# Fitting a minibinder to a GSKIP domain-containing protein

The binder covers a largely helical surface, with hydrophobic and charged side chains, on a GSKIP domain-containing protein from Mycenaceae.

Target sequence, possibly one domain of the protein: MSTFCADELQHVLAEESSASSIGPFRLTSSGSLSATASVTLLEGQTILINLTTEGYSIIPGGQQKDISGETIVSPTGPTFESIEQLLTSVSTMYEKRRQEALIRALERICAN

Starting binder, 88 residues: SNYAVMEVRNKFAKLVALLGELTEEDREIFRPRYDKITKRLDLLIAMLEEAIEEGEEEYSEETNELIESLSDDLDELIEEVEEVKNSN

Modelled complex:
């Protein structure tokens, strides 16, 4: 059984959280072809991120499951190639933190 | 070569500040090119960190070419952003 999507989603969100560019996150569901996580943005709001073999997307309305327990995934939102593109699209504070991180990394390299 | 990297850092910081002075509508004109620059900065940083970890005395030719390319692209984008700002 493949856990690629869950492992990838956990990995990329853990990196963003350790960089303090997002708040807490939690993997909420996973399957062989998909994974979903709850992410609290620096702005304070929480979004649901879905990862499939086609990319990253946002599940609207905070929907988690239908009455049968199945996750309801809305297909109407854009799909992003990377977590960075997705987070940039919804979080101004993420964009500012990423800009600051790029600048600081270049400074650290020069102080070598 | 660390002087060239600091120059890229300074140009990127200048670009960010200039973009912040534009309206949202004007910033959107530059977003695709800005996004390409940040992706290439990520790549550059990974290459530089690897070179430092491996104890390299000089950066590779490929690394230096990326530094120069980014510096040129940043100059070009800065100039165009300034032209939009000055047209208003």

All structures here are computer models, and all effects on binding are predicted from them rather than measured. Each mutant is made from, and compared with, the best design so far, called the working design.

## 1. F12Y and L48K

Problem: Binder Phe12, in helix 1, rests against target Gln99, Leu102 and Ile103; binder Leu48, in helix 2, meets target Ile109. Is this mutant predicted to bind worse?

Solution: No, about equally, so the working design stays. Both replacements keep their partners, probably because tyrosine retains the ring and lysine offers a hydrocarbon stem.

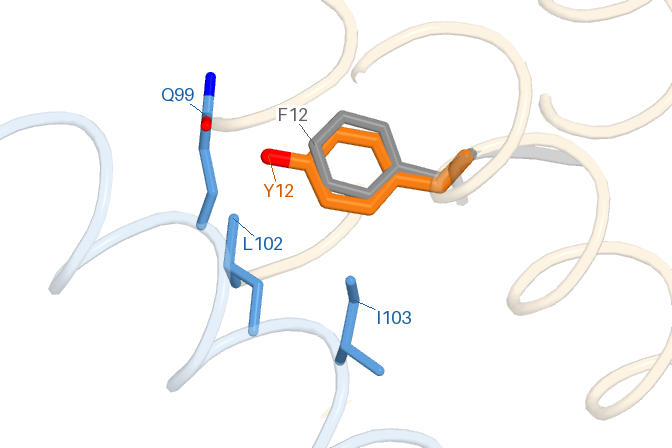
F12Y beside target Gln99, Leu102 and Ile103, with the old side chain gray, the new one orange and target residues blue. Only one of the repeated predictions is pictured each time, with dashes for its possible hydrogen bonds; the text goes by what most predictions agree on, which may be fewer bonds.

## 2. D35F

Problem: Binder Asp35, in helix 2, has no steady target contact. How does D35F alter predicted recognition?

Solution: Recognition improves, and this becomes the working design. Phe35 lies against target Gln85 and Thr88, while binder Lys39 gains a salt bridge to target Glu84. The ring probably buries previously unused surface.

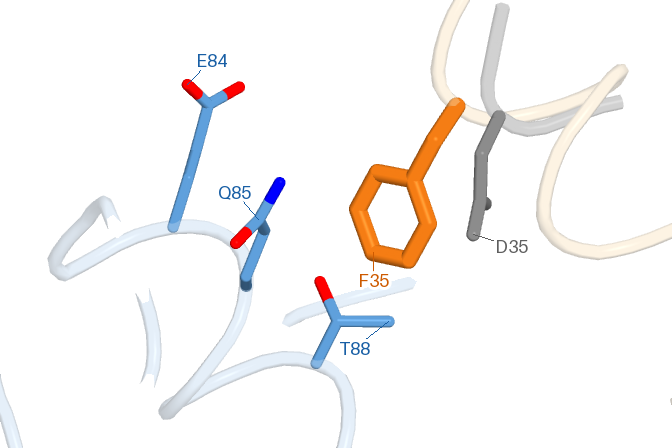
D35F beside target Glu84, Gln85 and Thr88.

## 3. R31Q and E49R

Problem: In binder helix 2, Arg31 forms a salt bridge with target Glu95, and Glu49 touches target Ile109. Do these mutations hurt modelled binding?

Solution: No, it is essentially unchanged, and neither is kept. Gln31 only grazes target Glu95, and Arg49 brushes target Ala105 and Ile109. The old contacts may matter little, or the effects may cancel.

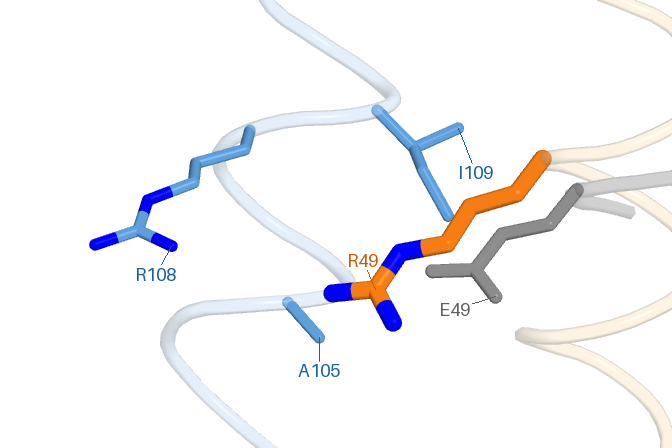
E49R beside target Ala105, Arg108 and Ile109.

## 4. F12I and I45L

Problem: Binder Phe12 covers target Gln99, Leu102 and Ile103; binder Ile45, in helix 2, contacts target Leu102, Ala105, Leu106 and Ile109. Is the mutant expected to be less sticky?

Solution: Yes, less sticky, so it is dropped. Ile12 scarcely reaches target Ile103 and Leu106, and Leu45 retains only target Ala105 and Leu106. Poorer hydrophobic packing at either position could be responsible.

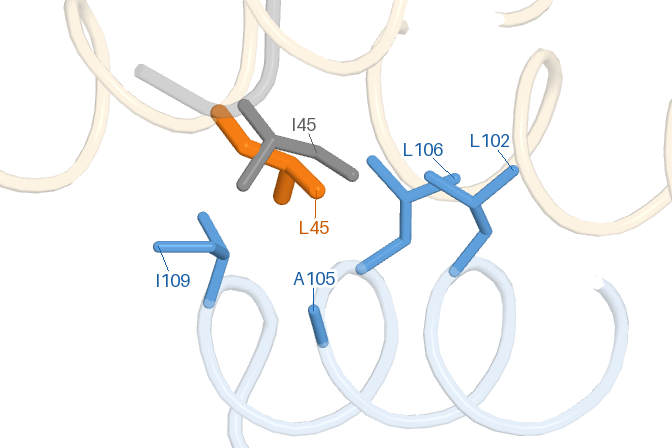
I45L beside target Leu102, Ala105, Leu106 and Ile109.

## 5. E57P

Problem: Binder Glu57 sits in a loop, without lasting target contact. Does E57P weaken or strengthen the computed association?

Solution: It does neither, and the working design stands. Pro57 also finds no partner. The bridge from binder Arg31 to target Glu95 disappears, again suggesting that it is dispensable.

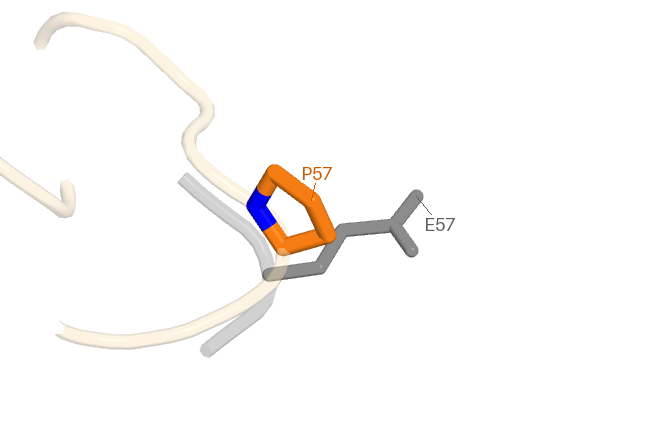
E57P, with no target residue close enough to draw.

## 6. F35P

Problem: Binder Phe35 leans on target Gln85 and Thr88. Is F35P predicted to bind worse?

Solution: Yes, worse, so phenylalanine stays. Pro35 loses both contacts, and binder Arg31 loses its salt bridge. Removing the ring is a likely cause, and proline, lacking a backbone amide hydrogen, may also disturb the helix.

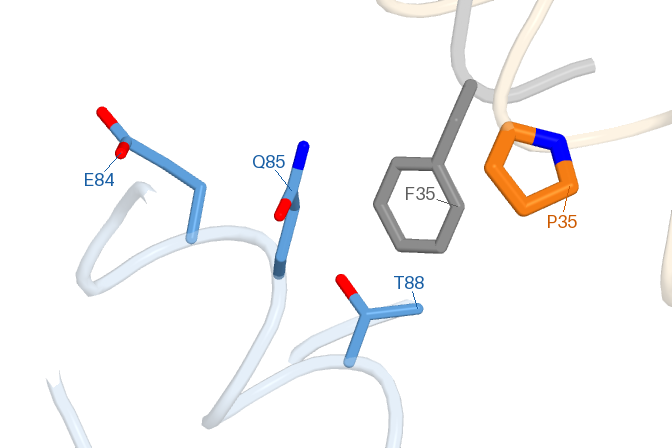
F35P beside target Glu84, Gln85 and Thr88.

## 7. N2R and L41A

Problem: Binder Asn2, in helix 1, touches target Cys110 and hydrogen-bonds to the backbone of target Ile109. Binder Leu41, in helix 2, meets target Leu102. How do the mutations alter modelled recognition?

Solution: Recognition worsens, and both are discarded. Arg2 shifts to target Asn112. Ala41 still touches target Leu102, but binder Thr38 no longer does. Either the lost hydrogen bond or thinner packing could explain this.

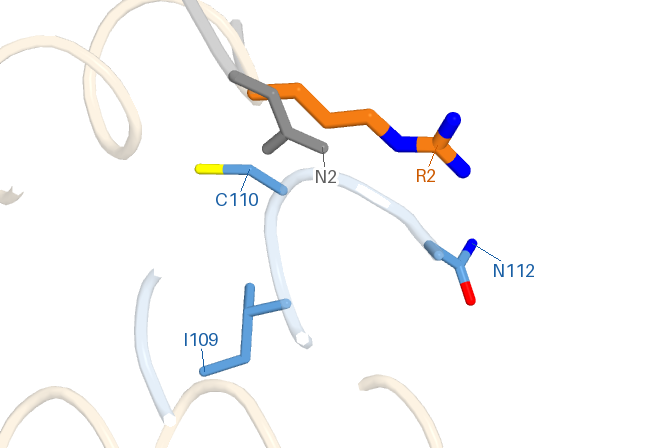
N2R beside target Ile109, Cys110 and Asn112.

## 8. E68A

Problem: Binder Glu68, in helix 3, has no regular target partner. Does E68A hurt predicted binding?

Solution: No, it is essentially unchanged, and Glu68 stays. Alanine makes no steady contact either, as expected outside the interface.

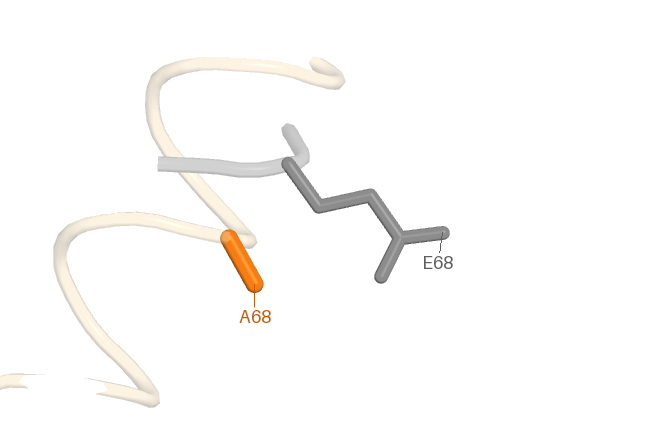
E68A, with no target residue within drawing range.

## 9. E49R and E57P

Problem: Binder Glu49 touches target Ile109, while binder Glu57 lies off the interface. Is the double mutant expected to be less sticky?

Solution: No, stickier, and it becomes the working design. Arg49 skims target Ala105 and Ile109, and Pro57 has no partner. Target Glu84 gains a hydrogen bond from binder Thr38, loses its bridge to binder Lys39 and no longer lies close to the like charge of binder Asp42. That rearrangement may help, but the contacts do not explain why this pair succeeds when mutants 3 and 5 did not.

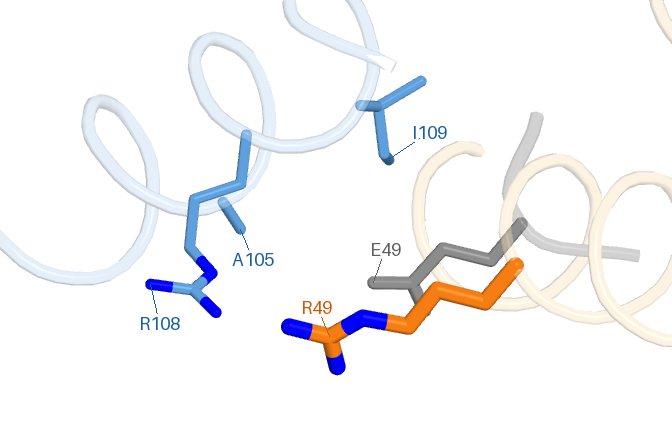
E49R beside target Ala105, Arg108 and Ile109.

## 10. R31M and K39S

Problem: In binder helix 2, Arg31 now just grazes target Thr88, and Lys39 has no steady partner. Do these mutations weaken or strengthen the computed association?

Solution: They strengthen it, and both join the working design. Met31 lightly touches target Thr88, Ser39 brushes target Arg98, and binder Arg27 gains a salt bridge to target Glu95. That bridge, or less positive charge near target Arg98, may help; neither mutation can be credited alone.

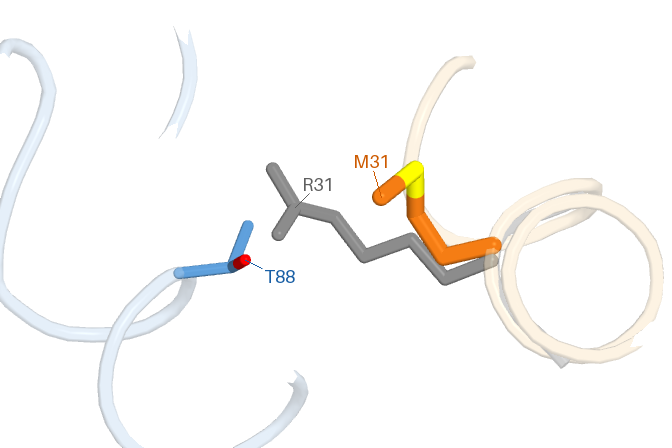
R31M beside target Thr88.

## 11. N2I and I52S

Problem: Binder Asn2 meets target Cys110; binder Ile52, in helix 2, meets target Ile109. Is this mutant predicted to bind worse?

Solution: No, about equally, and it is set aside. Ile2 contacts both target residues, while Ser52 loses contact. The gain may offset the loss.

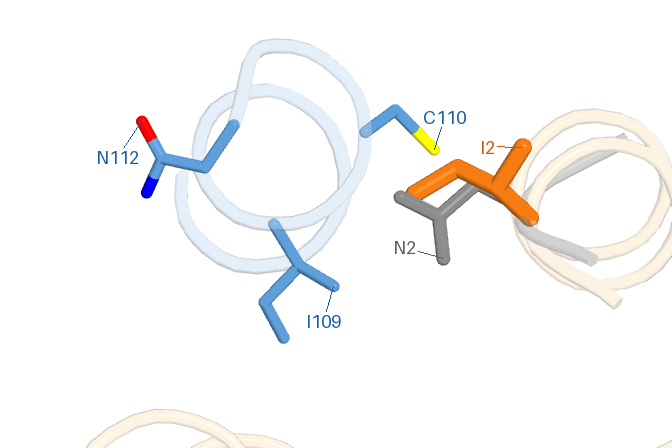
N2I beside target Ile109, Cys110 and Asn112.

## 12. F12H and F35Y

Problem: Binder Phe12 covers target Gln99, Leu102 and Ile103; binder Phe35 now covers target Glu84, Gln85 and Thr88. How do the mutations alter predicted recognition?

Solution: Recognition worsens greatly, so both phenylalanines stay. His12 loses target Gln99, and Tyr35 keeps only target Thr88. Hydrogen bonds from binder Tyr34 to target Gln99 and binder Thr38 to target Glu84 vanish. Either of these more polar rings may fit poorly; their effects cannot be separated.

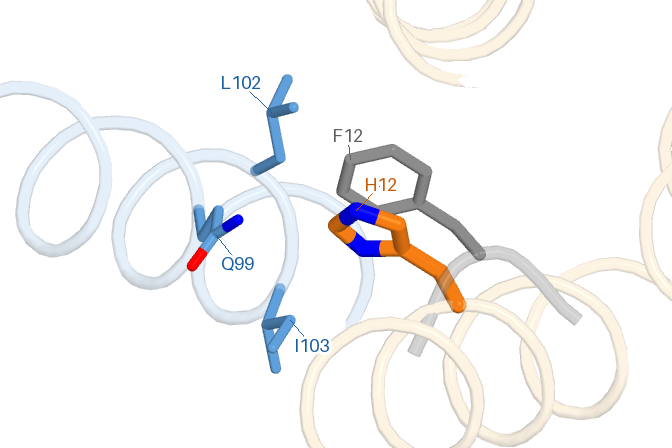
F12H beside target Gln99, Leu102 and Ile103.

## 13. R9V and L48M

Problem: Binder Arg9, in helix 1, lies along target Ile103 and Leu106 and forms a salt bridge with target Glu107. Binder Leu48 touches target Ile109. Do the mutations hurt modelled binding?

Solution: No, it is essentially unchanged, and neither is adopted. Val9 keeps only target Leu106, and Met48 keeps target Ile109. New contacts from binder Asn2, Val5 and Met6 may compensate for the lost bridge.

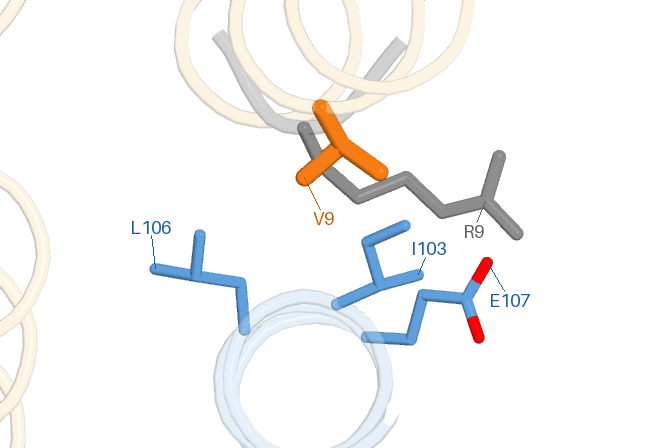
R9V beside target Ile103, Leu106 and Glu107.

## 14. L41V

Problem: Binder Leu41 rests on target Leu102. Is L41V expected to make the binder less sticky?

Solution: No, about equally sticky, so leucine stays. Val41 reaches target Leu102 and Leu106, while binder Phe12 loses target Gln99. A smaller branched hydrophobe apparently suffices.

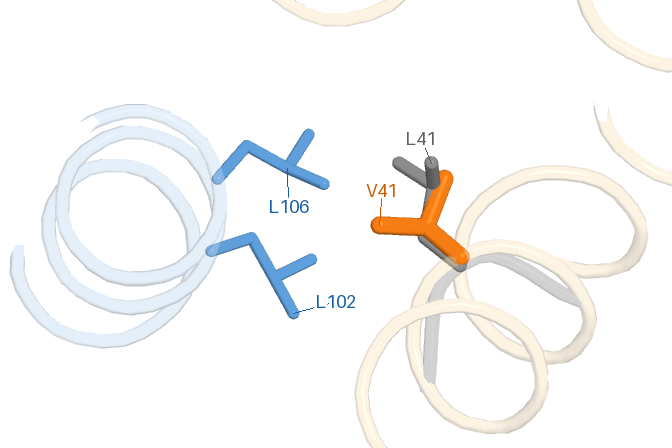
L41V beside target Leu102 and Leu106.

## 15. R9A and R33Q

Problem: Binder Arg9 contacts target Ile103, Leu106 and Glu107; binder Arg33, in helix 2, has no steady partner. Do these mutations weaken or strengthen the computed association?

Solution: They do neither and are not kept. Ala9 touches target Leu106, and Gln33 remains off the interface. Binder Val5 and Met6 again pick up target Leu106 and Glu107 respectively, perhaps covering for the arginine.

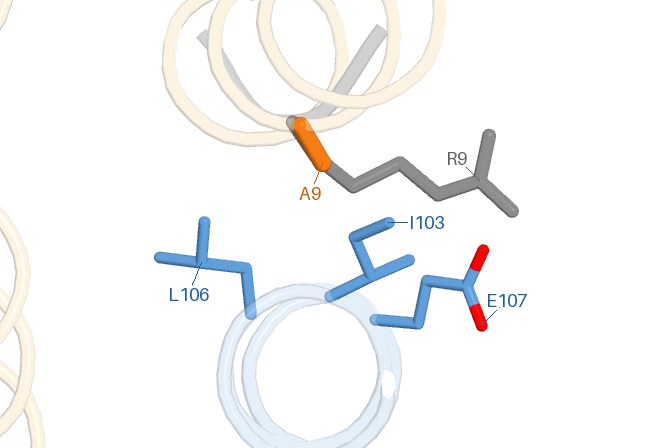
R9A beside target Ile103, Leu106 and Glu107.

## 16. F35L

Problem: Binder Phe35 spans target Glu84, Gln85 and Thr88. Is F35L predicted to bind worse?

Solution: Yes, far worse, and it is rejected. Leu35 keeps target Gln85 and Thr88 but loses Glu84. That glutamate also loses its hydrogen bond from binder Thr38 and lies near the negative binder Asp42. Hydrophobicity alone seems insufficient: the broad, flat ring may hold this region in a favorable arrangement.

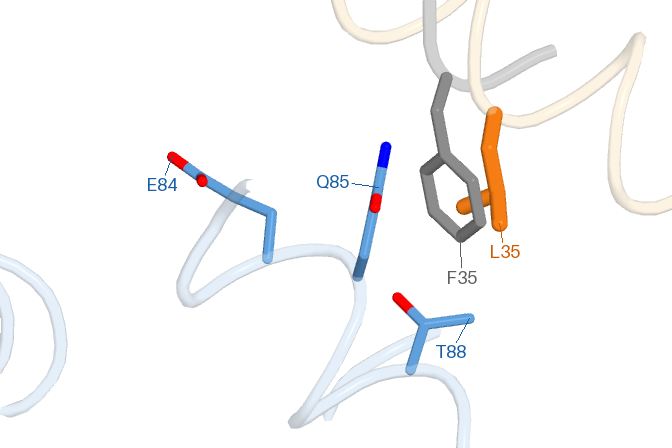
F35L beside target Glu84, Gln85 and Thr88.

## 17. D42L

Problem: Binder Asp42, in helix 2, forms a salt bridge with target Arg98. How does D42L alter modelled recognition?

Solution: Recognition worsens sharply, so aspartate stays. Leu42 touches target Leu102, and binder Thr38 hydrogen-bonds to target Arg98 instead of Glu84. Binder Phe35 loses target Glu84, and binder Arg27 loses its bridge. The new packing probably cannot replace a charge pair that helps position the helix.

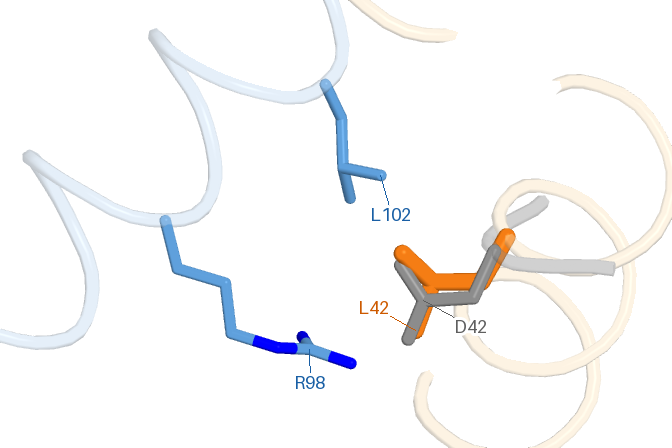
D42L beside target Arg98 and Leu102.

## 18. A13V

Problem: Binder Ala13, in helix 1, scarcely reaches target Ile103. Does A13V hurt predicted binding?

Solution: No, it is essentially unchanged, and alanine remains. Val13 sits more fully against target Ile103, but that contact apparently adds little.

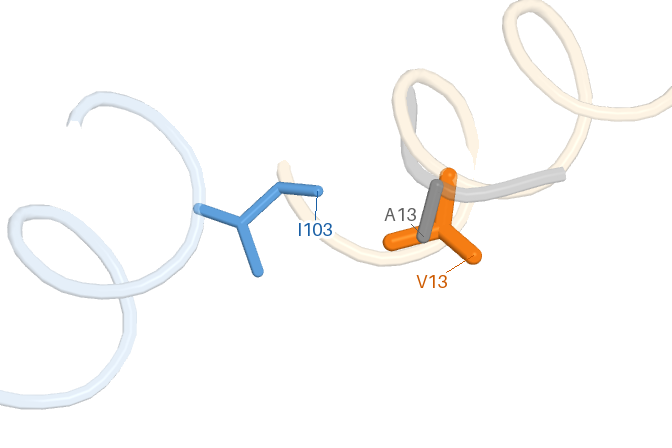
A13V beside target Ile103.

## 19. R27K and I45L

Problem: In binder helix 2, Arg27 pairs with target Glu95, and Ile45 contacts target Leu102, Ala105, Leu106 and Ile109. Is the mutant expected to be less sticky?

Solution: No, about equally sticky, and the working design stands. Lys27 preserves the salt bridge, while Leu45 again keeps only target Ala105 and Leu106. This tolerance suggests, without proving, that F12I drives the loss in mutant 4.

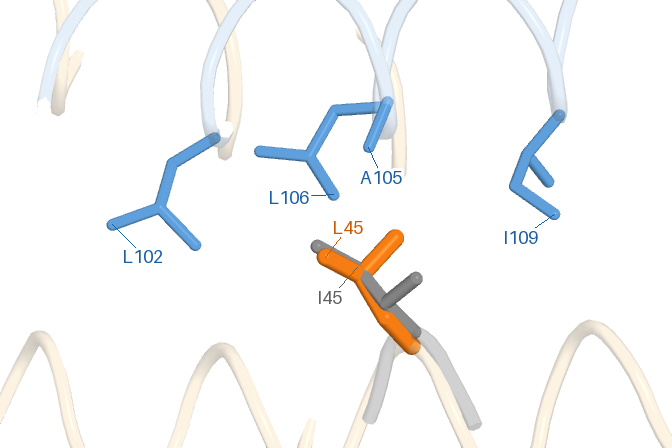
I45L beside target Leu102, Ala105, Leu106 and Ile109.

## The final design

The overall best is mutant 10, carrying R31M, D35F, K39S, E49R and E57P. It is predicted to bind far better than the starting design, and its interface is modelled with confidence.

Final sequence: SNYAVMEVRNKFAKLVALLGELTEEDREIFMPRYFKITSRLDLLIAMLREAIEEGEPEYSEETNELIESLSDDLDELIEEVEEVKNSN

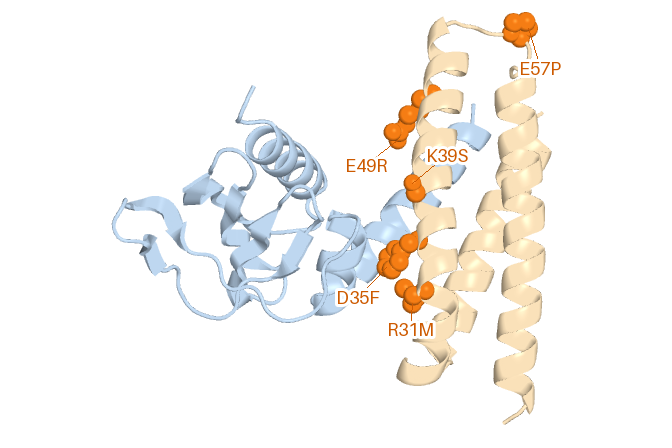
The final complex, with the target pale blue, the binder pale orange and side chains that differ from the start as orange spheres.

## What this target wants

The predictions most clearly favor two residues in binder helix 2: phenylalanine at 35, across target Glu84, Gln85 and Thr88, and negatively charged aspartate at 42, paired with target Arg98. They disfavor aspartate, proline or leucine at 35, and leucine at 42.

Along the target's hydrophobic strip, from Leu102 to Ile109, they favor phenylalanine or tyrosine at binder position 12 and branched hydrophobes at 41 and 45. The pairs F12I with I45L, N2R with L41A, and especially F12H with F35Y are best avoided, although individual blame remains uncertain.

The favored models also have hydrogen bonds from binder Tyr34 and Thr38, and a positive residue at binder position 27 facing target Glu95. E49R with E57P and R31M with K39S are supported only as pairs. Binder positions 9, 13 and 48 appear more forgiving, so a contact gained or lost there need not change predicted binding.